The binder covers a patch of strands and adjoining loops, carrying both aliphatic and polar side chains, on a replication factor-A protein 1 N-terminal domain-containing protein from fabids. All structures and changes in binding described here are computed, and none is measured.

Target: MPVHLTPNAISAIVAGDVNSKPLVQVLDIKLIGNAQERYSLLISDAVSAEQAMLATQLNDIVKTGRVKKGSVIQLIDYVCSPIKNRKFVLSLVLH

Starting binder, a nanobody: QVQLVESGGSLVQPGGSLRLSCAASGRTDSIIAMGWFRQAPGKEREFVAAIFWTGGFTNYADSAKGRFTLSRDNTKNTVYLQMNSLKPDDTAVYYCAALLNPSRLDAPDKYDYWGQGTQVTVSS

A model of the two together, with the target as the first chain:
């Protein structure tokens, strides 16, 4: 089956869309907190890339290898603050 | 530091084909995407095509769709732009660029490293 990403999903989310459930690809995963485990995911909608934080209740999807570099995931619940130094947080994904 | 070297630019007749190459060296493990841009005399640099380093998804400008194919050789840190059905309007200096910070693929001001360019001339 061909893999389909949802083009322009990232710009829509940054502009305030919270209702879509787009498909994005994980380009990279980094552990960014030692005192409390926190993962950062670099994601792509095929036309741009953006950094997103994984909500810590989802850490196991990375730790168990269910989501890894190259995975296509569906974003189900997320938030992107409009304040500069904004935080794009993924709270629920399907993998 | 990333260094980019383009090659393959040439004089071709309308309808012809040409393959451009861009070899990346240095800290290539940080590359998010590689893009091709072009600039004709008196015009601004415009997006042609880009490919994500991971996953290989490509994005094409409307002027390139159906005629150009961008691919990556995973073993050589090299991207190739296959250009078919060339038109005089494709005449330009073609630049390879590397994106190391998250952004849109079609925004030239967001690309961190650039090659010197290779001239493509399509003339009847």
């Amino acid at each position: 089956m061909p893999v389909h990403l949802t083009p322009n999903a990232i710009s829509a989310i940054v502009a305030g869309d919270v209702n879509s459930k787009p498909l994005v690809q994980v380009l990279d995963i980094k552990l960014i907190g030692n005192a409390q485990e926190r993962y950062s995911l670099l994601i792509s909608d095929a036309v741009s890339a953006e950094q997103a934080m994984l909500a810590t209740q989802l850490n196991d999807i990375v730790k168990t290898g269910r989501v890894k570099k190259g995975s296509v995931i569906q974003l189900i619940d997320y938030v992107c603050s409009p304040i500069k130094n904004r935080k794009f947080v993924l709270s629920l994904v399907l993998h | 530091q990333v260094q980019l070297v383009e090659s393959g630019g040439s004089l071709v007749q309308p309808g012809g084909s040409l393959r451009l190459s861009c070899a990346a060296s240095g800290r290539t493990d940080s590359i998010i995407a590689m893009g091709w841009f072009r600039q004709a005399p008196g015009k601004e640099r415009e997006f042609v095509a880009a490919i994500f380093w991971t996953g290989g998804f490509t994005n094409y400008a409307d002027s390139a769709k159906g005629r150009f194919t961008l691919s990556r050789d995973n073993t050589k840190n090299t991207v190739y732009l296959q250009m078919n059905s060339l038109k005089p309007d494709d005449t330009a200096v073609y630049y390879c660029a590397a994106l190391l910070n998250p952004s849109r693929l079609d925004a030239p001001d967001k690309y961190d490293y650039w090659g010197q360019g290779t001239q493509v001339t399509v003339s009847s």

Numbering is sequential along each chain rather than by an antibody scheme. The binder's CDR1 meets target Leu42, CDR2 reaches from Val3 and Leu5 across Leu27 to Lys69, and CDR3 runs alongside Val47 to Glu50. Each candidate mutates the binder and is compared with the working design, the best so far.

Thr54Val alters a CDR2 residue lying against target Leu27 and Lys69. Relative to the starting binder, predicted binding improves, and the mutation enters the working design. Valine keeps both contacts, and exchanging a hydroxyl for a methyl probably suits the leucine and the aliphatic stem of the lysine.

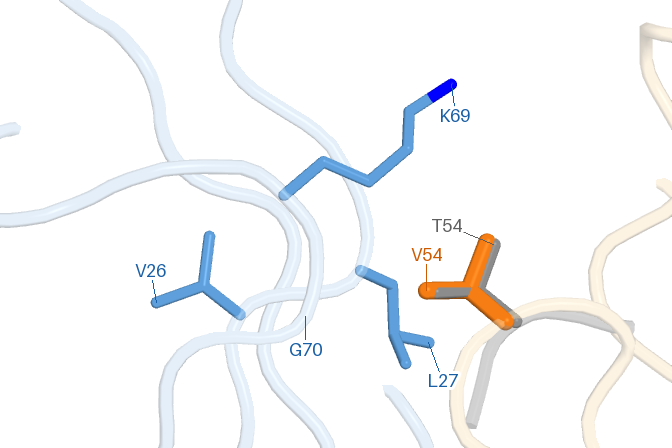
Thr54Val beside target Leu27 and Lys69, with the old side chain gray, the new one orange and target residues blue. Each close-up shows one of several predicted models, with close polar atoms joined by dashes; the text goes by what most predictions agree on, which may be fewer bonds.

Ile32Tyr replaces the CDR1 residue resting on target Leu42. The mutation greatly destabilizes the modelled complex. No reliable binding position emerges, perhaps because the aromatic ring cannot fit where isoleucine sits.

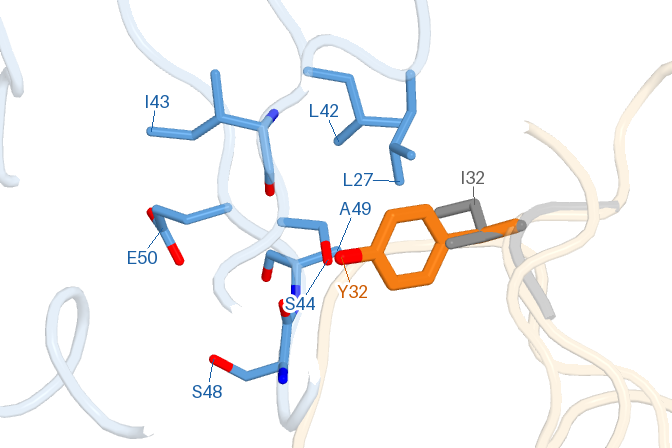
Ile32Tyr, overlaid on the earlier pose, with target Leu27, Leu42 and Ser44.

Pro102Leu changes a CDR3 residue touching target Leu42, Ala49 and Glu50. It is a major setback for predicted binding. The candidate cannot be placed with confidence, and losing the proline ring may loosen the loop.

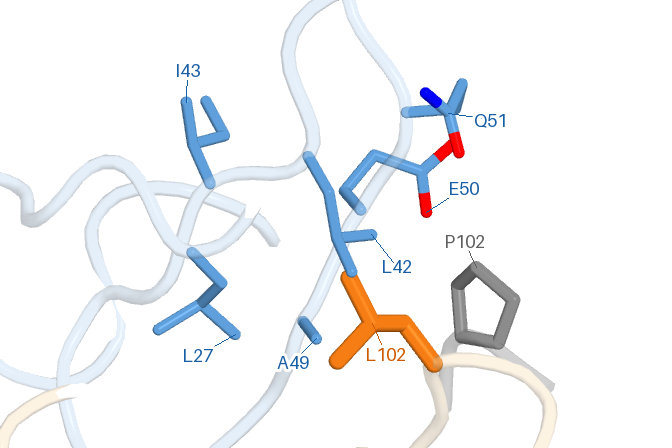
Pro102Leu, overlaid on the earlier pose, with target Leu42, Ala49 and Glu50.

Ile32Met revisits the contact with target Leu42. When it is introduced, predicted binding is much weakened. The docking is again uncertain, and since methionine is also hydrophobic, isoleucine's compact, branched shape may be what counts.

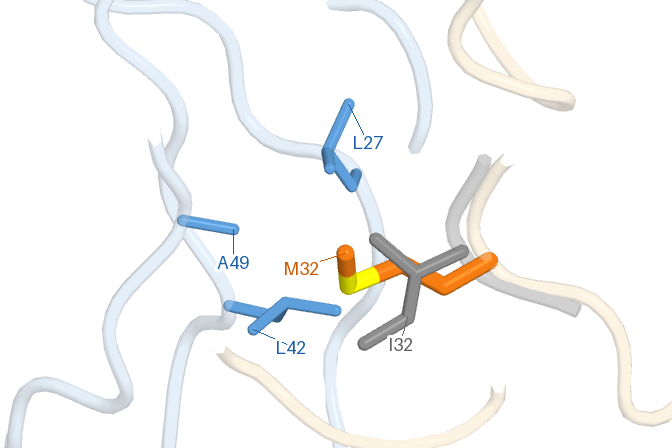
Ile32Met with target Leu27, Leu42 and Ala49.

Ser103Phe alters a CDR3 residue whose backbone hydrogen-bonds to that of target Ala49. The computed verdict is sharply reduced binding. No dependable complex results, possibly because a large side chain hinders the close approach of the backbones.

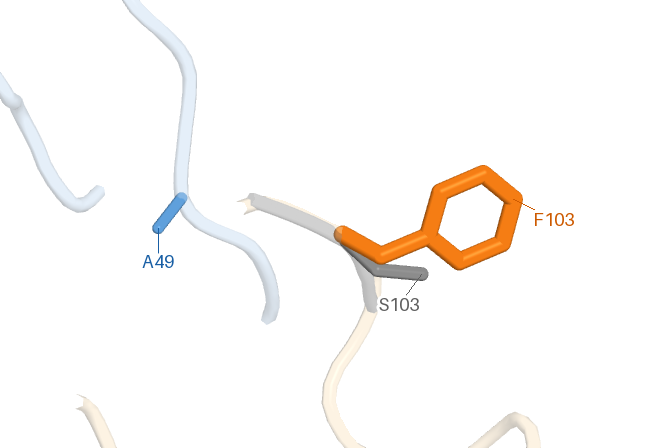
Ser103Phe with target Ala49.

Gly55Asp adds an acidic side chain where CDR2 only grazes target Gln25. Relative to the working design, predicted binding deteriorates severely. The pose is unresolved, and the loop may need a backbone conformation that glycine adopts most easily.

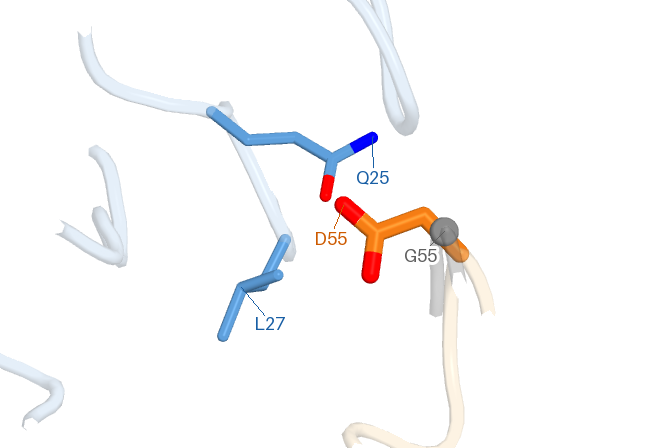
Gly55Asp, overlaid on the earlier pose, with target Gln25 and Leu27.

Ser103Leu puts an aliphatic side chain at the backbone link to target Ala49. It strongly destabilizes the predicted complex. As with phenylalanine, no clear pose forms, which suggests a problem of bulk more than aromaticity.

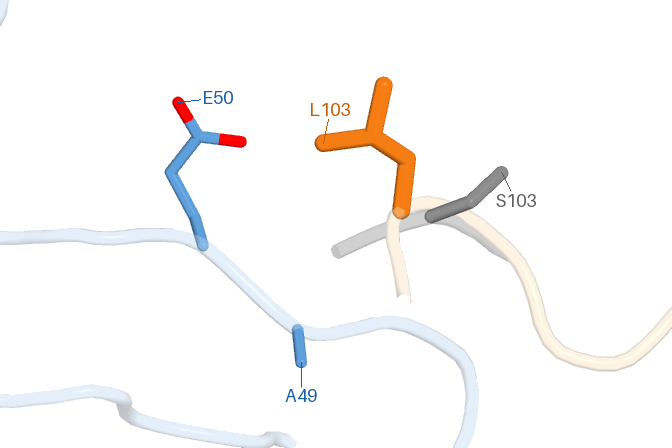
Ser103Leu with target Ala49 and Glu50.

Pro102Tyr exchanges the proline against target Leu42, Ala49 and Glu50 for an aromatic residue. This is a large setback for modelled binding. The placement is unreliable, and tyrosine may both crowd the site and relax the loop.

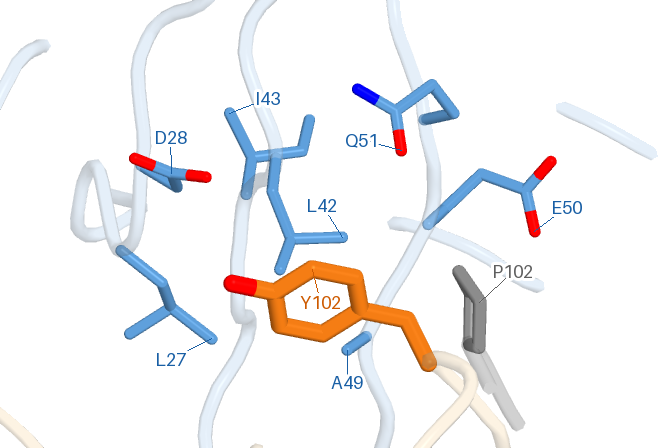
Pro102Tyr, overlaid on the earlier pose, with target Leu42, Ala49, Glu50 and Gln51.

Leu105Arg replaces a CDR3 residue that lies on target Val47 and shares a backbone hydrogen bond with it. With this mutation, predicted binding is greatly weakened. No trustworthy pose remains, and a long, charged side chain probably makes a poor partner for valine.

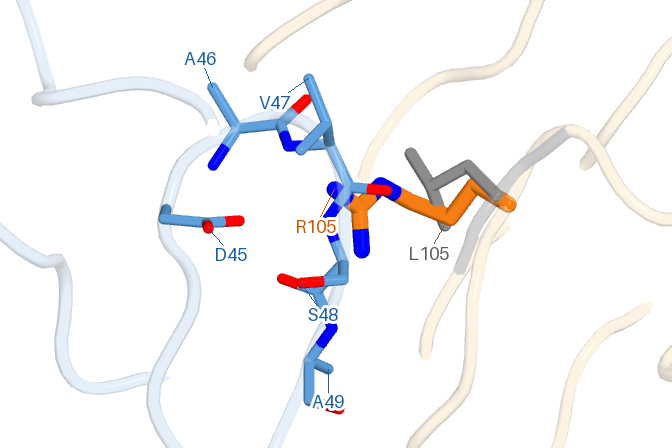
Leu105Arg, overlaid on the earlier pose, with target Ala46, Val47 and Ser48.

Arg104His changes the neighboring residue, which leans on target Ser48. The computed verdict is essentially unchanged binding, so arginine stays. Histidine retains Ser48, touches Val47 and hydrogen-bonds to its backbone, but these added contacts bring no clear gain. The positive charge appears dispensable.

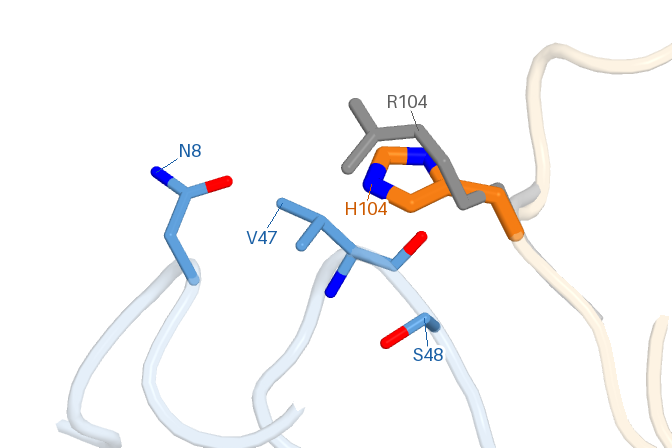
Arg104His with target Asn8, Val47 and Ser48.

Gly55Arg places a basic side chain at the slight contact with target Gln25. Compared with the working design, modelled binding deteriorates steeply. Neither charge yields a credible pose here, pointing to limited room or backbone geometry.

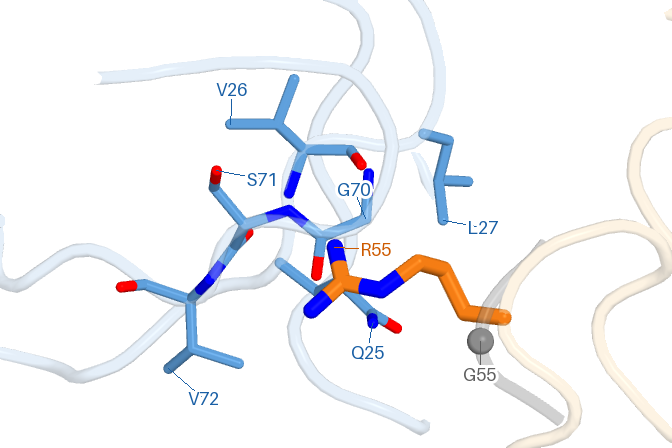
Gly55Arg, overlaid on the earlier pose, with target Gln25, Leu27 and Val72.

Val54Ser puts a small polar residue in place of the valine against target Leu27 and Lys69. It severely destabilizes the computed complex. The binder has no settled position, and the order of valine over threonine over serine suggests that nonpolar surface matters here.

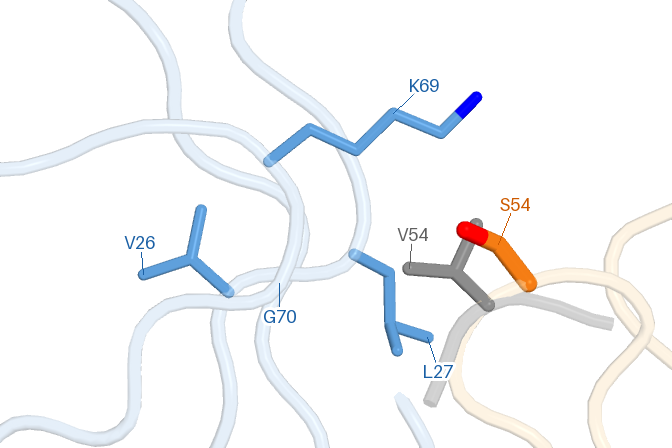
Val54Ser with target Leu27 and Lys69.

Pro102Gln brings an amide to the contact with target Leu42, Ala49 and Glu50. It is a serious setback for predicted binding. Aliphatic, aromatic and polar replacements all leave the pose in doubt, implying a need for proline's compactness or rigidity.

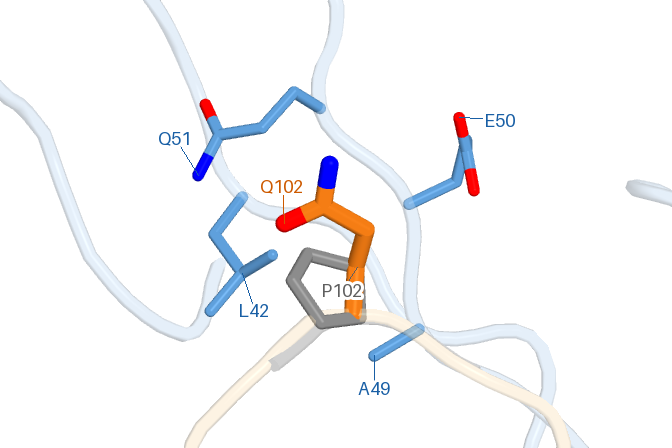
Pro102Gln with target Leu42, Ala49 and Glu50.

Gly55Pro constrains the backbone where it brushes target Gln25. When it is introduced, expected binding is far weaker. Even this uncharged residue gives no convincing pose, consistent with a turn that relies on glycine.

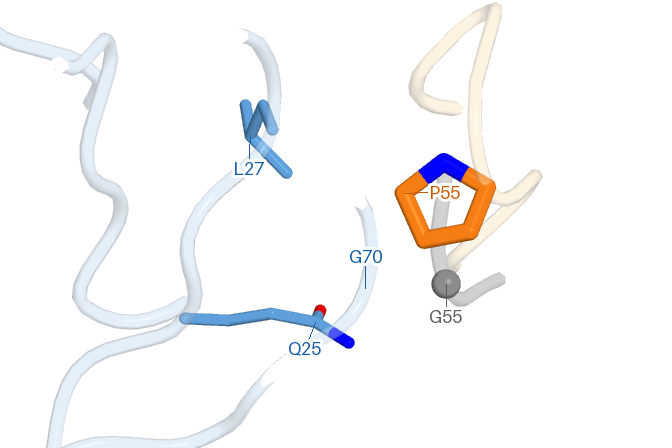
Gly55Pro with target Gln25, Leu27 and Gly70.

Asn59Val alters a CDR2 residue in marginal contact with target Ala46 and Val47. The computed verdict is greatly reduced binding. The docking is uncertain, and such faint original contacts do not explain so large a loss.

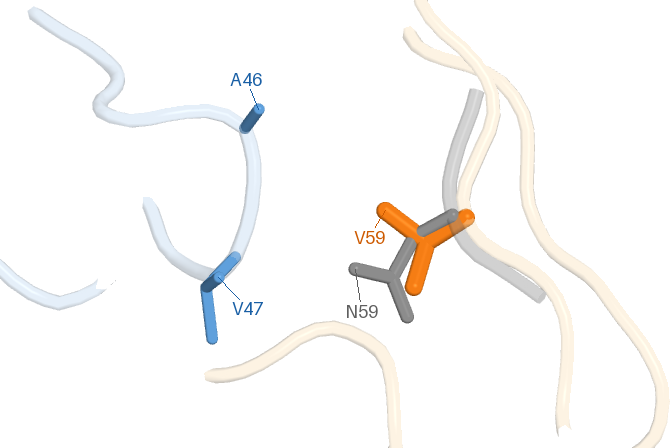
Asn59Val with target Ala46 and Val47.

Ser103Tyr sets a phenol ring at the backbone hydrogen bond to target Ala49. Relative to the working design, predicted binding deteriorates heavily. No secure pose is found, and keeping a hydroxyl apparently cannot offset the bulk.

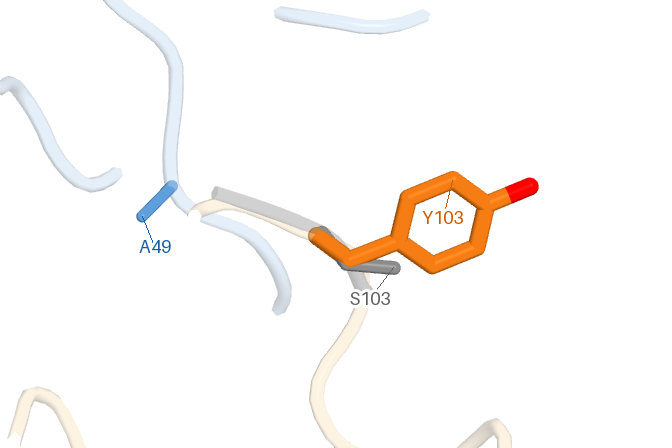
Ser103Tyr with target Ala49.

Ser103Gly removes the side chain from the same link to target Ala49. The mutation stabilizes the predicted complex and joins Val54 in the working design. The backbone hydrogen bond persists, and glycine probably eases the close fit that larger residues obstruct.

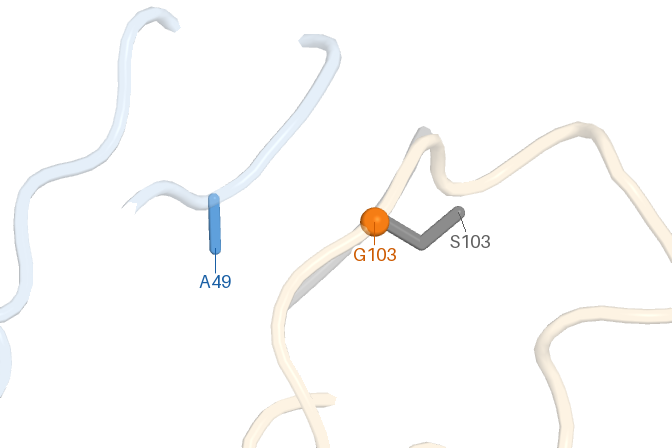
Ser103Gly with target Ala49.

Phe52Leu shrinks a CDR2 residue that sits against target Leu27, Ser44, Ala46 and Ser48. It is a large improvement for predicted binding and is kept. Leucine gives up Ser48 but holds the other contacts. Binder Phe57 now reaches target Val72, while binder Asn59 presses on target Ala46 and hydrogen-bonds to its backbone. The smaller side chain plausibly lets CDR2 settle closer.

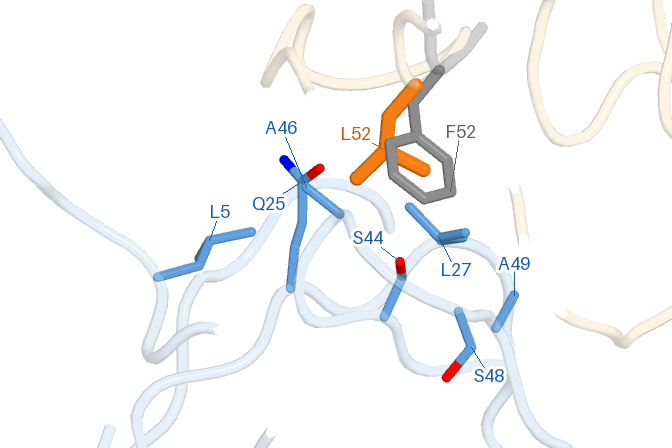
Phe52Leu with target Leu27, Ser44, Ala46 and Ser48.

The best design overall is Phe52Leu + Thr54Val + Ser103Gly. Its interface is modelled with confidence, and it is predicted to bind far better than the starting nanobody.

Final binder: QVQLVESGGSLVQPGGSLRLSCAASGRTDSIIAMGWFRQAPGKEREFVAAILWVGGFTNYADSAKGRFTLSRDNTKNTVYLQMNSLKPDDTAVYYCAALLNPGRLDAPDKYDYWGQGTQVTVSS

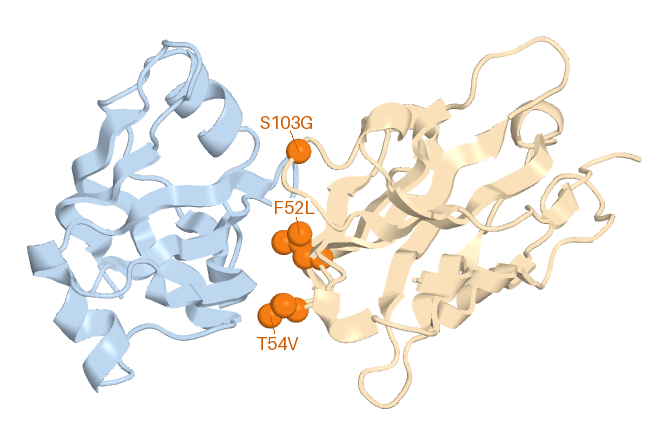
The whole final complex, with the target pale blue, the binder pale orange and the side chains that differ from the start as orange spheres.

For this target, the predictions favor compact nonpolar side chains around Leu27 and Leu42. Binder Leu52 and Val54 cover target Leu27, with leucine preferred to phenylalanine and valine to either hydroxyl-bearing residue tried. Binder Ile32 and Pro102 cover target Leu42 and tolerate none of the replacements tested. Binder Phe57, never varied, extends the interface over target Val3, Leu5, Gln25 and Val72.

Along the target's Ala46 to Ala49 stretch, the predictions favor hydrogen bonds to the backbone: binder Asn59 to Ala46, Leu105 to Val47 and Gly103 to Ala49. Position 103 does best without a side chain, whereas position 104 accepts arginine or histidine. The changes they disfavor are bulk at 103, arginine in place of the nonpolar Leu105, valine at 59, and loss of Gly55, which seems to matter for loop shape despite its minimal contact with the target.